Client: The target is glutathione transferase from Platyhelminthes: MAPKLGYWKIRGLVQPTRLLLEYVGEVYEERLYDRNDGDVWRNEKFNLGLEFPNLPYYIDGDVKLTQSMAILRYIADKHNMLGGCPKERAEISMLEGAVLDIRLGVSRIAYNKEFVR

The starting minibinder is: MVVVAILILDTLDEMIRVTENFLRARREAAESGDLDDDEIDEITRRFFGGLGKLFSKLQKVIPVFLRRS

In silico complex, binder last:
């Protein structure tokens, strides 16, 4: 069975994950939820076997994950993209953290009411 | 390093989108009269000041990424 990636019909938190899946050529199924019809997600949320039910989710056999960065790192790890030794793994993790801090800052600007309305 | 590259690209793409959205909202506020010229200048300075700091941080990350690629 192909892995299943679930998220809203938006870019949001999973755009990096979609890009990685396409880059590595992994066959996967997407389950897209319409933000205007939240009842569909609410009715499925607790029936997927997720430990911490949320969007996004990724189901790969008996591996059932939420948290967008956990999903991204799991896919990267399957393809040996997280580093081969403790030093290399630490350096990749450090760069990920540095970029994510910046990305979080961009999101704070995006939702700041001073700049939106 | 592919993961890091993807995250950098996503961050840059989002900076562009946030800027486009800000400029659109600023134009609408000016046209509607919700903000006067001084207020427009102040929010513009604060927006690009904040975004500029984030871009400067990203500029520092890129050489480190390239050395390890």
């Amino acid at each position: 069975m192909a892995p299943k990636l679930g998220y809203w019909k938006i870019r949001g938190l999973v755009q990096p994950t979609r890009l990685l899946l396409e880059y590595v050529g992994e066959v996967y199924e997407e389950r897209l939820y319409d933000r205007n019809d939240g009842d569909v997600w609410r009715n499925e949320k607790f029936n997927l076997g997720l430990e911490f039910p949320n969007l996004p989710y990724y189901i790969d056999g008996d591996v059932k994950l939420t948290q967008s960065m956990a999903i991204l790192r799991y896919i990267a790890d399957k393809h040996n993209m997280l580093g081969g030794c403790p030093k290399e793994r630490a350096e990749i993790s450090m760069l990920e953290g540095a970029v994510l801090d910046i990305r979080l800052g961009v999101s704070r600007i995006a939702y700041n009411k001073e700049f939106v309305r | 390093m592919v993961v890091v590259a993807i995250l950098i690209l996503d961050t840059l793409d989002e900076m562009i989108r946030v800027t486009e959205n800000f400029l659109r909202a600023r134009r609408e506020a000016a046209e509607s009269g919700d903000l006067d010229d001084d207020e427009i200048d102040e929010i513009t300075r604060r927006f690009f000041g904040g975004l500029g700091k984030l871009f400067s941080k990203l500029q520092k990350v890129i050489p480190v990424f390239l050395r390890r690629s």

Consultant: Every structure and outcome here comes from computational prediction, and none is measured.

Client: Could you assess whether tyrosine in place of binder Arg17, with valine in place of Ile43, makes a better or worse binder? Arg17 lies against the target's like-charged Arg11, while Ile43 grazes its Glu114 and Phe115.

Consultant: Neither; predicted binding stays comparable. Tyr17 hardly reaches Arg11, and Val43 settles against Phe115. Removing the apparent repulsion brings no net gain in this pairing.

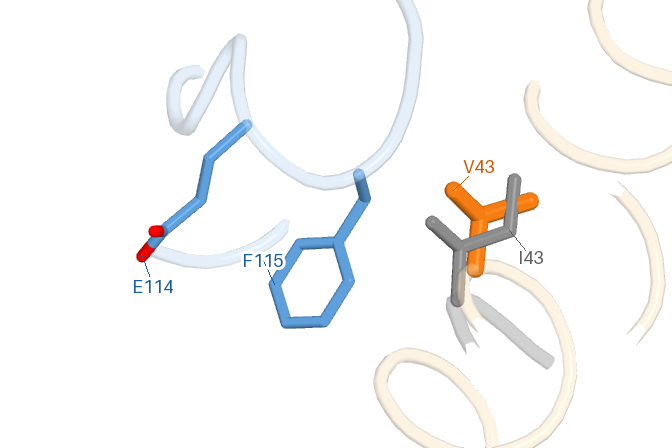
Valine in place of Ile43 near target Glu114 and Phe115, with the old side chain gray, the new orange and the target's residues blue. The close-ups each come from a single predicted structure, whose polar contacts are dashed; the discussion ignores those that don't recur across predictions.

Client: I only have budget for improvements. Does glycine in place of Asp10, with tryptophan in place of Glu14, qualify? Both acids form salt bridges with target Arg103, and Asp10 also with target Arg11.

Consultant: It doesn't; computed binding is flat. Those bridges go, but Trp14 spreads over target Leu13, Arg103, Val106 and Ser107, and binder Thr11 hydrogen-bonds to Arg103. The new contacts may offset the loss.

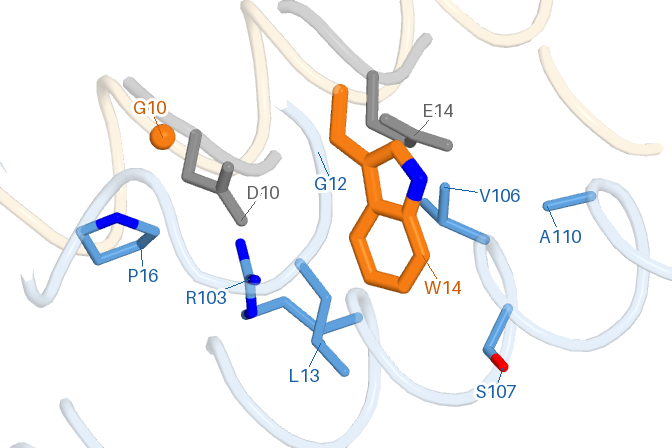
Tryptophan in place of Glu14 and glycine in place of Asp10, with target Leu13, Pro16, Arg103 and Val106.

Client: Binder Lys57 rests on target Ile102. With aspartate in its place, is binding more or less avid?

Consultant: Apparently neither; it looks unchanged in the prediction. Asp57 still touches Ile102, so the sign of the charge seems unimportant here.

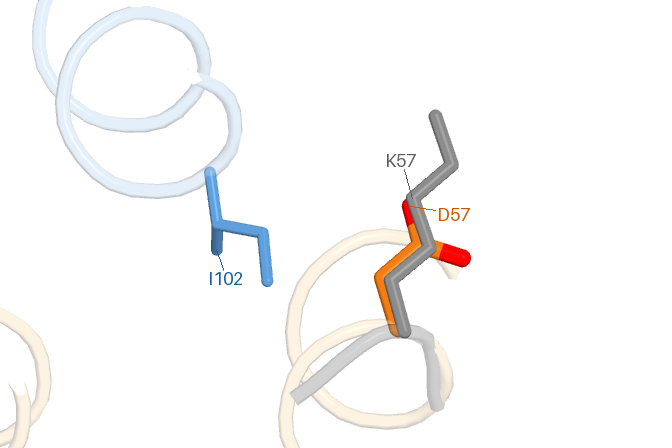
Aspartate in place of Lys57, beside target Ile102.

Client: Leu7, in the binder's first helix, nestles among target Pro16, Leu72, Glu96 and Val99. Does tyrosine in its place bind more tightly than the incumbent?

Consultant: No, less tightly, by prediction. Tyr7 has the same neighbors, so the contacts alone don't explain it. A rigid ring with a polar tip may fit this largely nonpolar site less well.

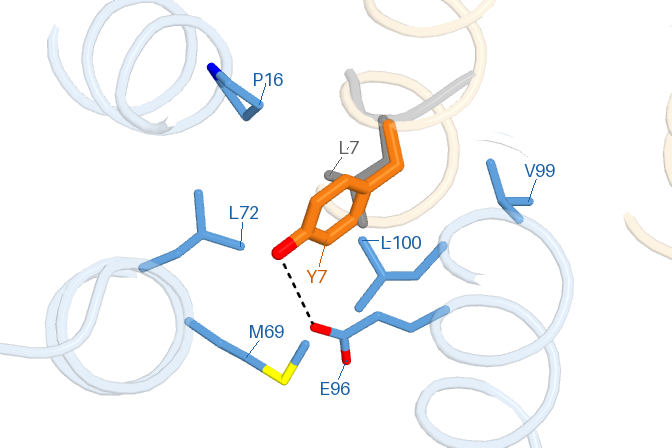
Tyrosine in place of Leu7, among target Pro16, Leu72, Glu96 and Val99.

Client: Binder Thr11 touches target Arg103. Does methionine in its place make a better or worse binder?

Consultant: The modelled binding stays comparable. Met11 also reaches target Ile102, but binder Leu7 loses target Val99, and other contacts shift. The gains and losses may cancel.

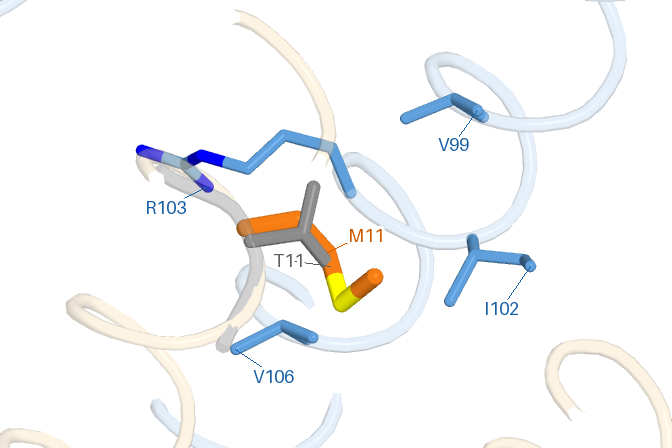
Methionine in place of Thr11, near target Ile102 and Arg103.

Client: Does proline in place of Val4, which leans on target Leu95, qualify for my budget?

Consultant: It qualifies; predicted binding goes up, and this mutant becomes the incumbent. Pro4 keeps Leu95 and adds target Ile92. Proline is often comfortable in a helix's first turn, and its ring may suit this nonpolar patch, though the cause is uncertain.

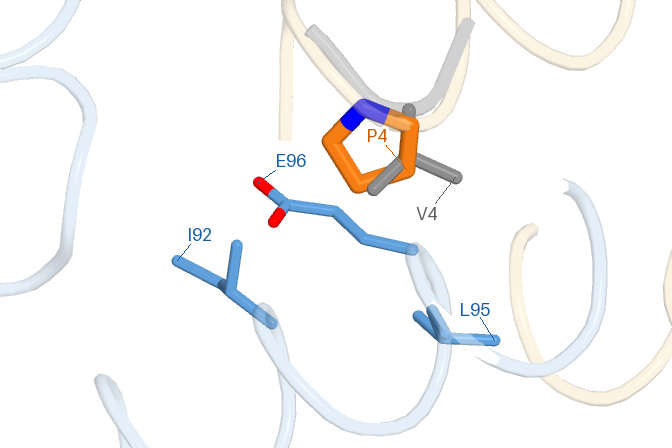
Proline in place of Val4, with target Ile92, Leu95 and Glu96.

Client: In the binder's second helix, Leu51 touches target Ile109 and Leu58 touches target Ile102. With arginine in place of Leu51 and phenylalanine in place of Leu58, is binding more or less avid?

Consultant: Neither, the prediction suggests. Each keeps its partner. Phenylalanine preserves the greasy character of position 58, and arginine's long hydrocarbon stem may stand in for leucine.

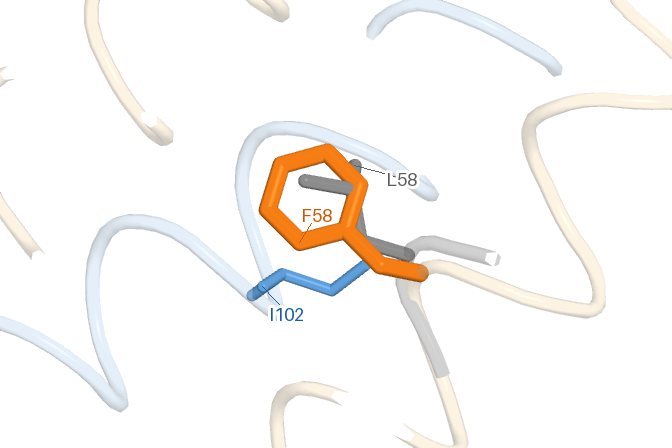
Phenylalanine in place of Leu58, beside target Ile102.

Client: Does isoleucine in place of both Pro4 and Arg17 bind more tightly than the incumbent? Pro4 meets target Ile92 and Leu95, and Arg17 sits near target Arg11.

Consultant: No, it is expected to bind just as tightly. Ile4 keeps both neighbors and adds target Glu96, while Ile17 rests on Arg11. Proline seems not to be essential, and removing the like charge again yields no net benefit.

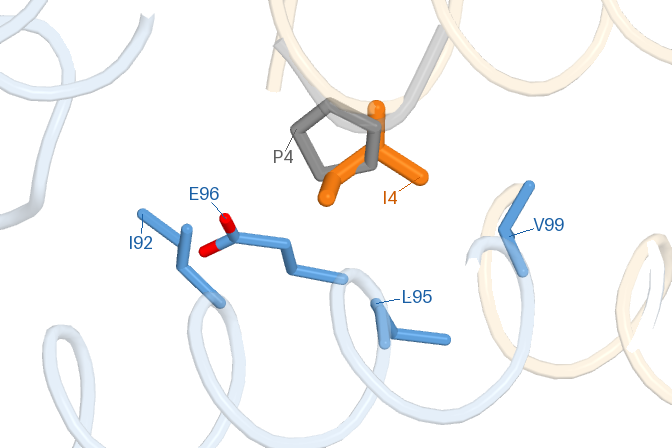
Isoleucine in place of Pro4, with target Ile92, Leu95 and Glu96.

Client: Would lysine in place of Leu58, which lies against target Ile102, make a better or worse binder?

Consultant: A far worse one, as predicted. Lys58 touches target Ala98 and Ile102 and even forms a salt bridge with Asp101, while binder Lys57 and Val64 lose their contacts with target Ile102 and Leu95. Putting a charge into nonpolar packing probably costs more than the bridge repays, which would fit the tolerance for phenylalanine.

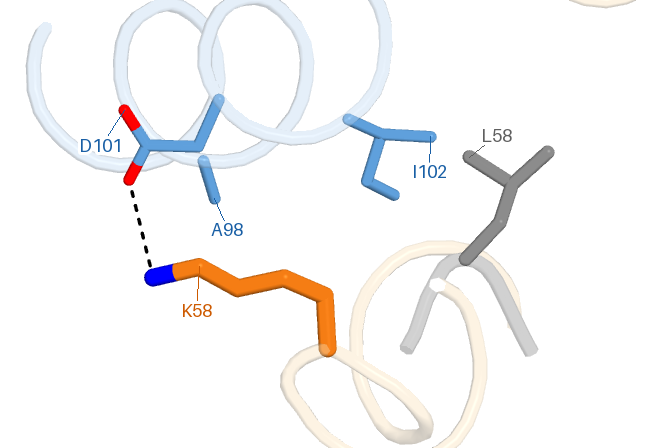
Lysine in place of Leu58 near target Ala98, Asp101 and Ile102, with the old binder laid onto the new pose.

Client: Does valine in place of Pro4, with glutamate in place of Asp13, earn my budget? Pro4 touches target Ile92 and Leu95, and Asp13 forms a salt bridge with target Arg11.

Consultant: It doesn't; modelled binding is flat. Glu13 keeps the bridge, and Val4 gives up Ile92. Since restoring valine costs nothing evident in this pairing, the Ile92 contact is at best a tentative explanation for proline's earlier gain.

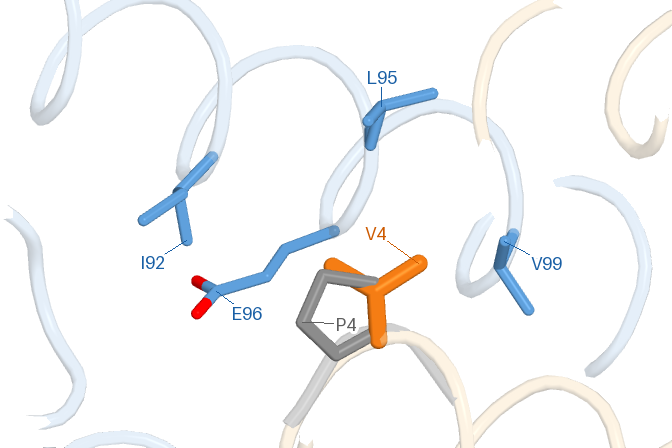
Valine in place of Pro4, with target Ile92 and Leu95.

Client: After glutamate in place of Asp13 and lysine in place of Leu54, is binding more or less avid? Asp13 pairs with target Arg11, and Leu54 covers target Ile102, Gly105, Val106 and Ile109.

Consultant: It looks unchanged in the prediction. Lys54 loses both isoleucines and nears the target's positive Arg108. Glu13 keeps its bridge, while binder Asp10 gains a backbone hydrogen bond to Arg11 and a contact with target Gln15, which may compensate.

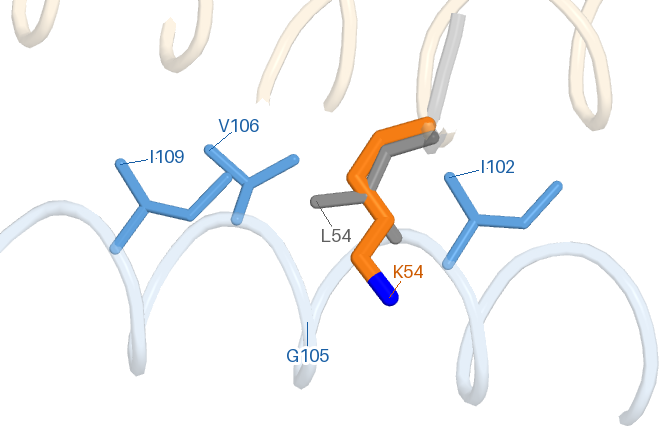
Lysine in place of Leu54, with target Ile102, Gly105, Val106 and Ile109.

Client: Asp34, in a binder loop, has no lasting contact with the target. Does glutamate in its place bind more tightly than the incumbent?

Consultant: No, just as tightly, by computation. The longer acid forms a salt bridge with target Arg117, but a bridge between loops, probably exposed to water, may be worth little.

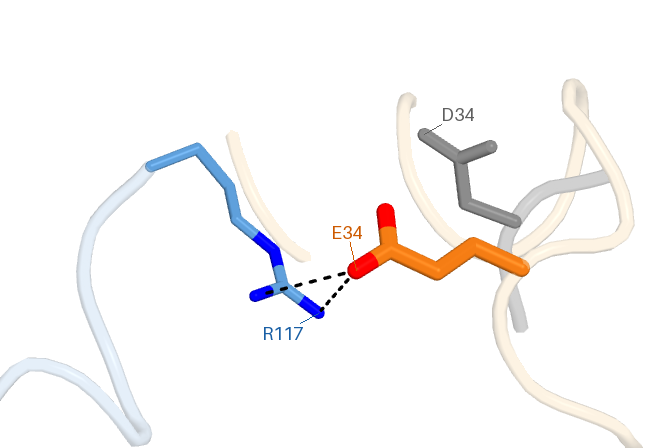
Glutamate in place of Asp34, near target Arg117.

Client: Could you assess glutamine in place of both Asp13 and Ser69? Asp13 has its bridge to target Arg11, and Ser69, at the binder's tail, makes no consistent contact.

Consultant: That is a better binder by prediction, and the new incumbent, still carrying Pro4. Gln13 only brushes target Arg11 and Leu19, and Gln69 stays clear of the target. Binder Asp10 gains the backbone hydrogen bond to Arg11 and the contact with target Gln15, but both appeared earlier without an improvement. The contacts leave the gain unexplained, and neither replacement can take sole credit.

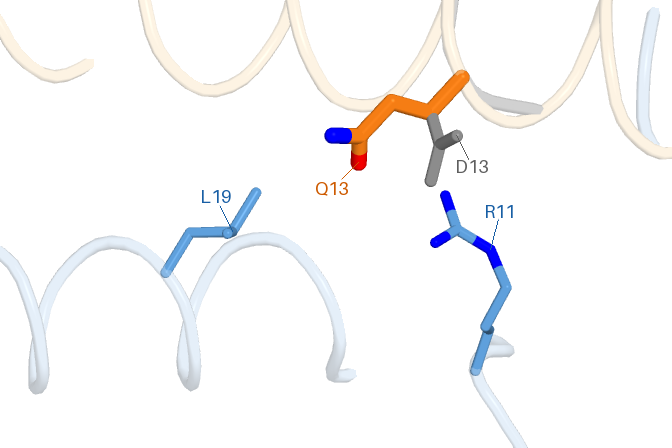
Glutamine in place of Asp13, near target Arg11 and Leu19.

Client: Does valine in place of Leu7, with glutamine in place of Arg68, qualify? Leu7 now touches target Pro16, Glu96 and Val99, and Arg68 forms a salt bridge with target Glu91.

Consultant: It doesn't; expected binding goes down. Val7 keeps Val99 and meets target Leu100 but loses Pro16 and Glu96. Gln68 touches Glu91 without the charge pairing. Either could be responsible, though alongside the tyrosine mutant this suggests that position 7 prefers leucine's size and shape.

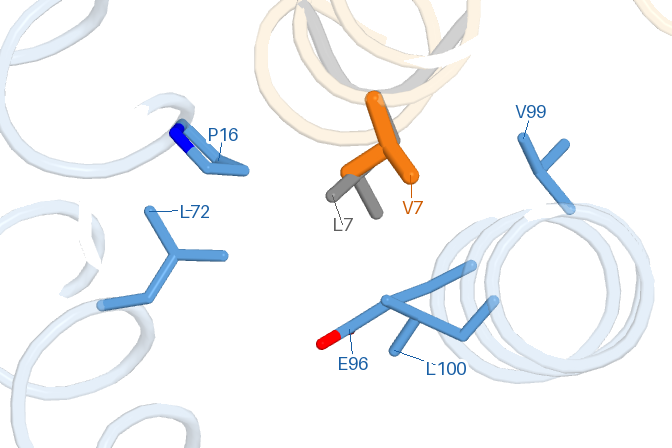
Valine in place of Leu7, among target Pro16, Glu96, Val99 and Leu100.

Client: Binder Ala25 touches target Val116. With leucine in its place, is binding more or less avid?

Consultant: Apparently neither, as modelled. Leu25 trades Val116 for target Phe115, seemingly an even exchange of nonpolar partners.

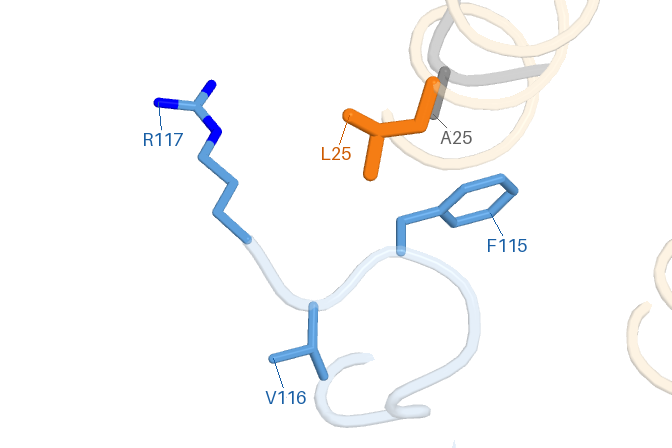
Leucine in place of Ala25, near target Phe115 and Val116.

Client: Binder Phe47 lies against target Ile109 and Phe115. Does glutamate in its place bind more tightly than the incumbent?

Consultant: No, the prediction is less tightly. Glu47 scarcely reaches Ile109, binder Phe22 also loses Phe115, and binder Asp10 gives up its recently gained contacts. The ring probably holds together a hydrophobic cluster that an acid cannot sustain.

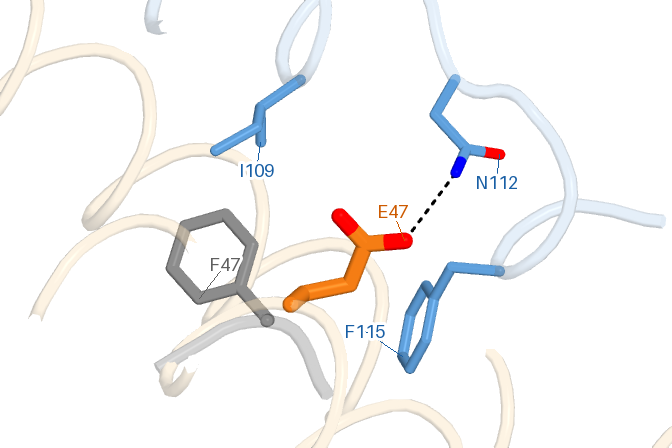
Glutamate in place of Phe47, near target Ile109 and Phe115.

Client: Which design is best overall?

Consultant: The incumbent, with Pro4, Gln13 and Gln69. It is predicted to bind better than the start, with a confidently modelled interface: MVVPAILILDTLQEMIRVTENFLRARREAAESGDLDDDEIDEITRRFFGGLGKLFSKLQKVIPVFLRRQ

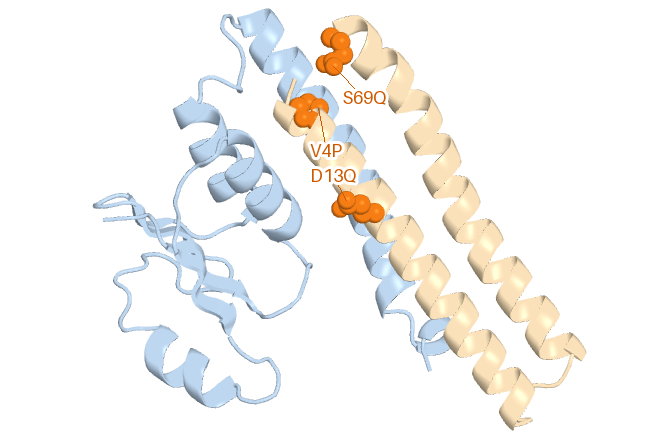
The final complex, with the target pale blue, the binder pale orange and the side chains that differ from the start as orange spheres.

Client: What does this target want from a binder?

Consultant: The predictions favor nonpolar side chains along its helices: leucine at binder position 7 against target Pro16 and Val99, leucine or phenylalanine at 58 against target Ile102, and phenylalanine at 47 against target Ile109 and Phe115. Proline at 4 suits target Ile92 and Leu95, though isoleucine and valine hold up in paired replacements. The glutamines at 13 and 69 are favored as a pair.

Binder Asp10 and Glu14 complement target Arg11 and Arg103, yet glycine and tryptophan together serve about as well. Binder Arg68 opposite target Glu91 is prudent to keep, although its contribution is not isolated. The predictions argue against lysine at 58, glutamate at 47, and tyrosine or possibly valine at 7. They also give no reason to chase new salt bridges, least of all at the expense of hydrophobic packing.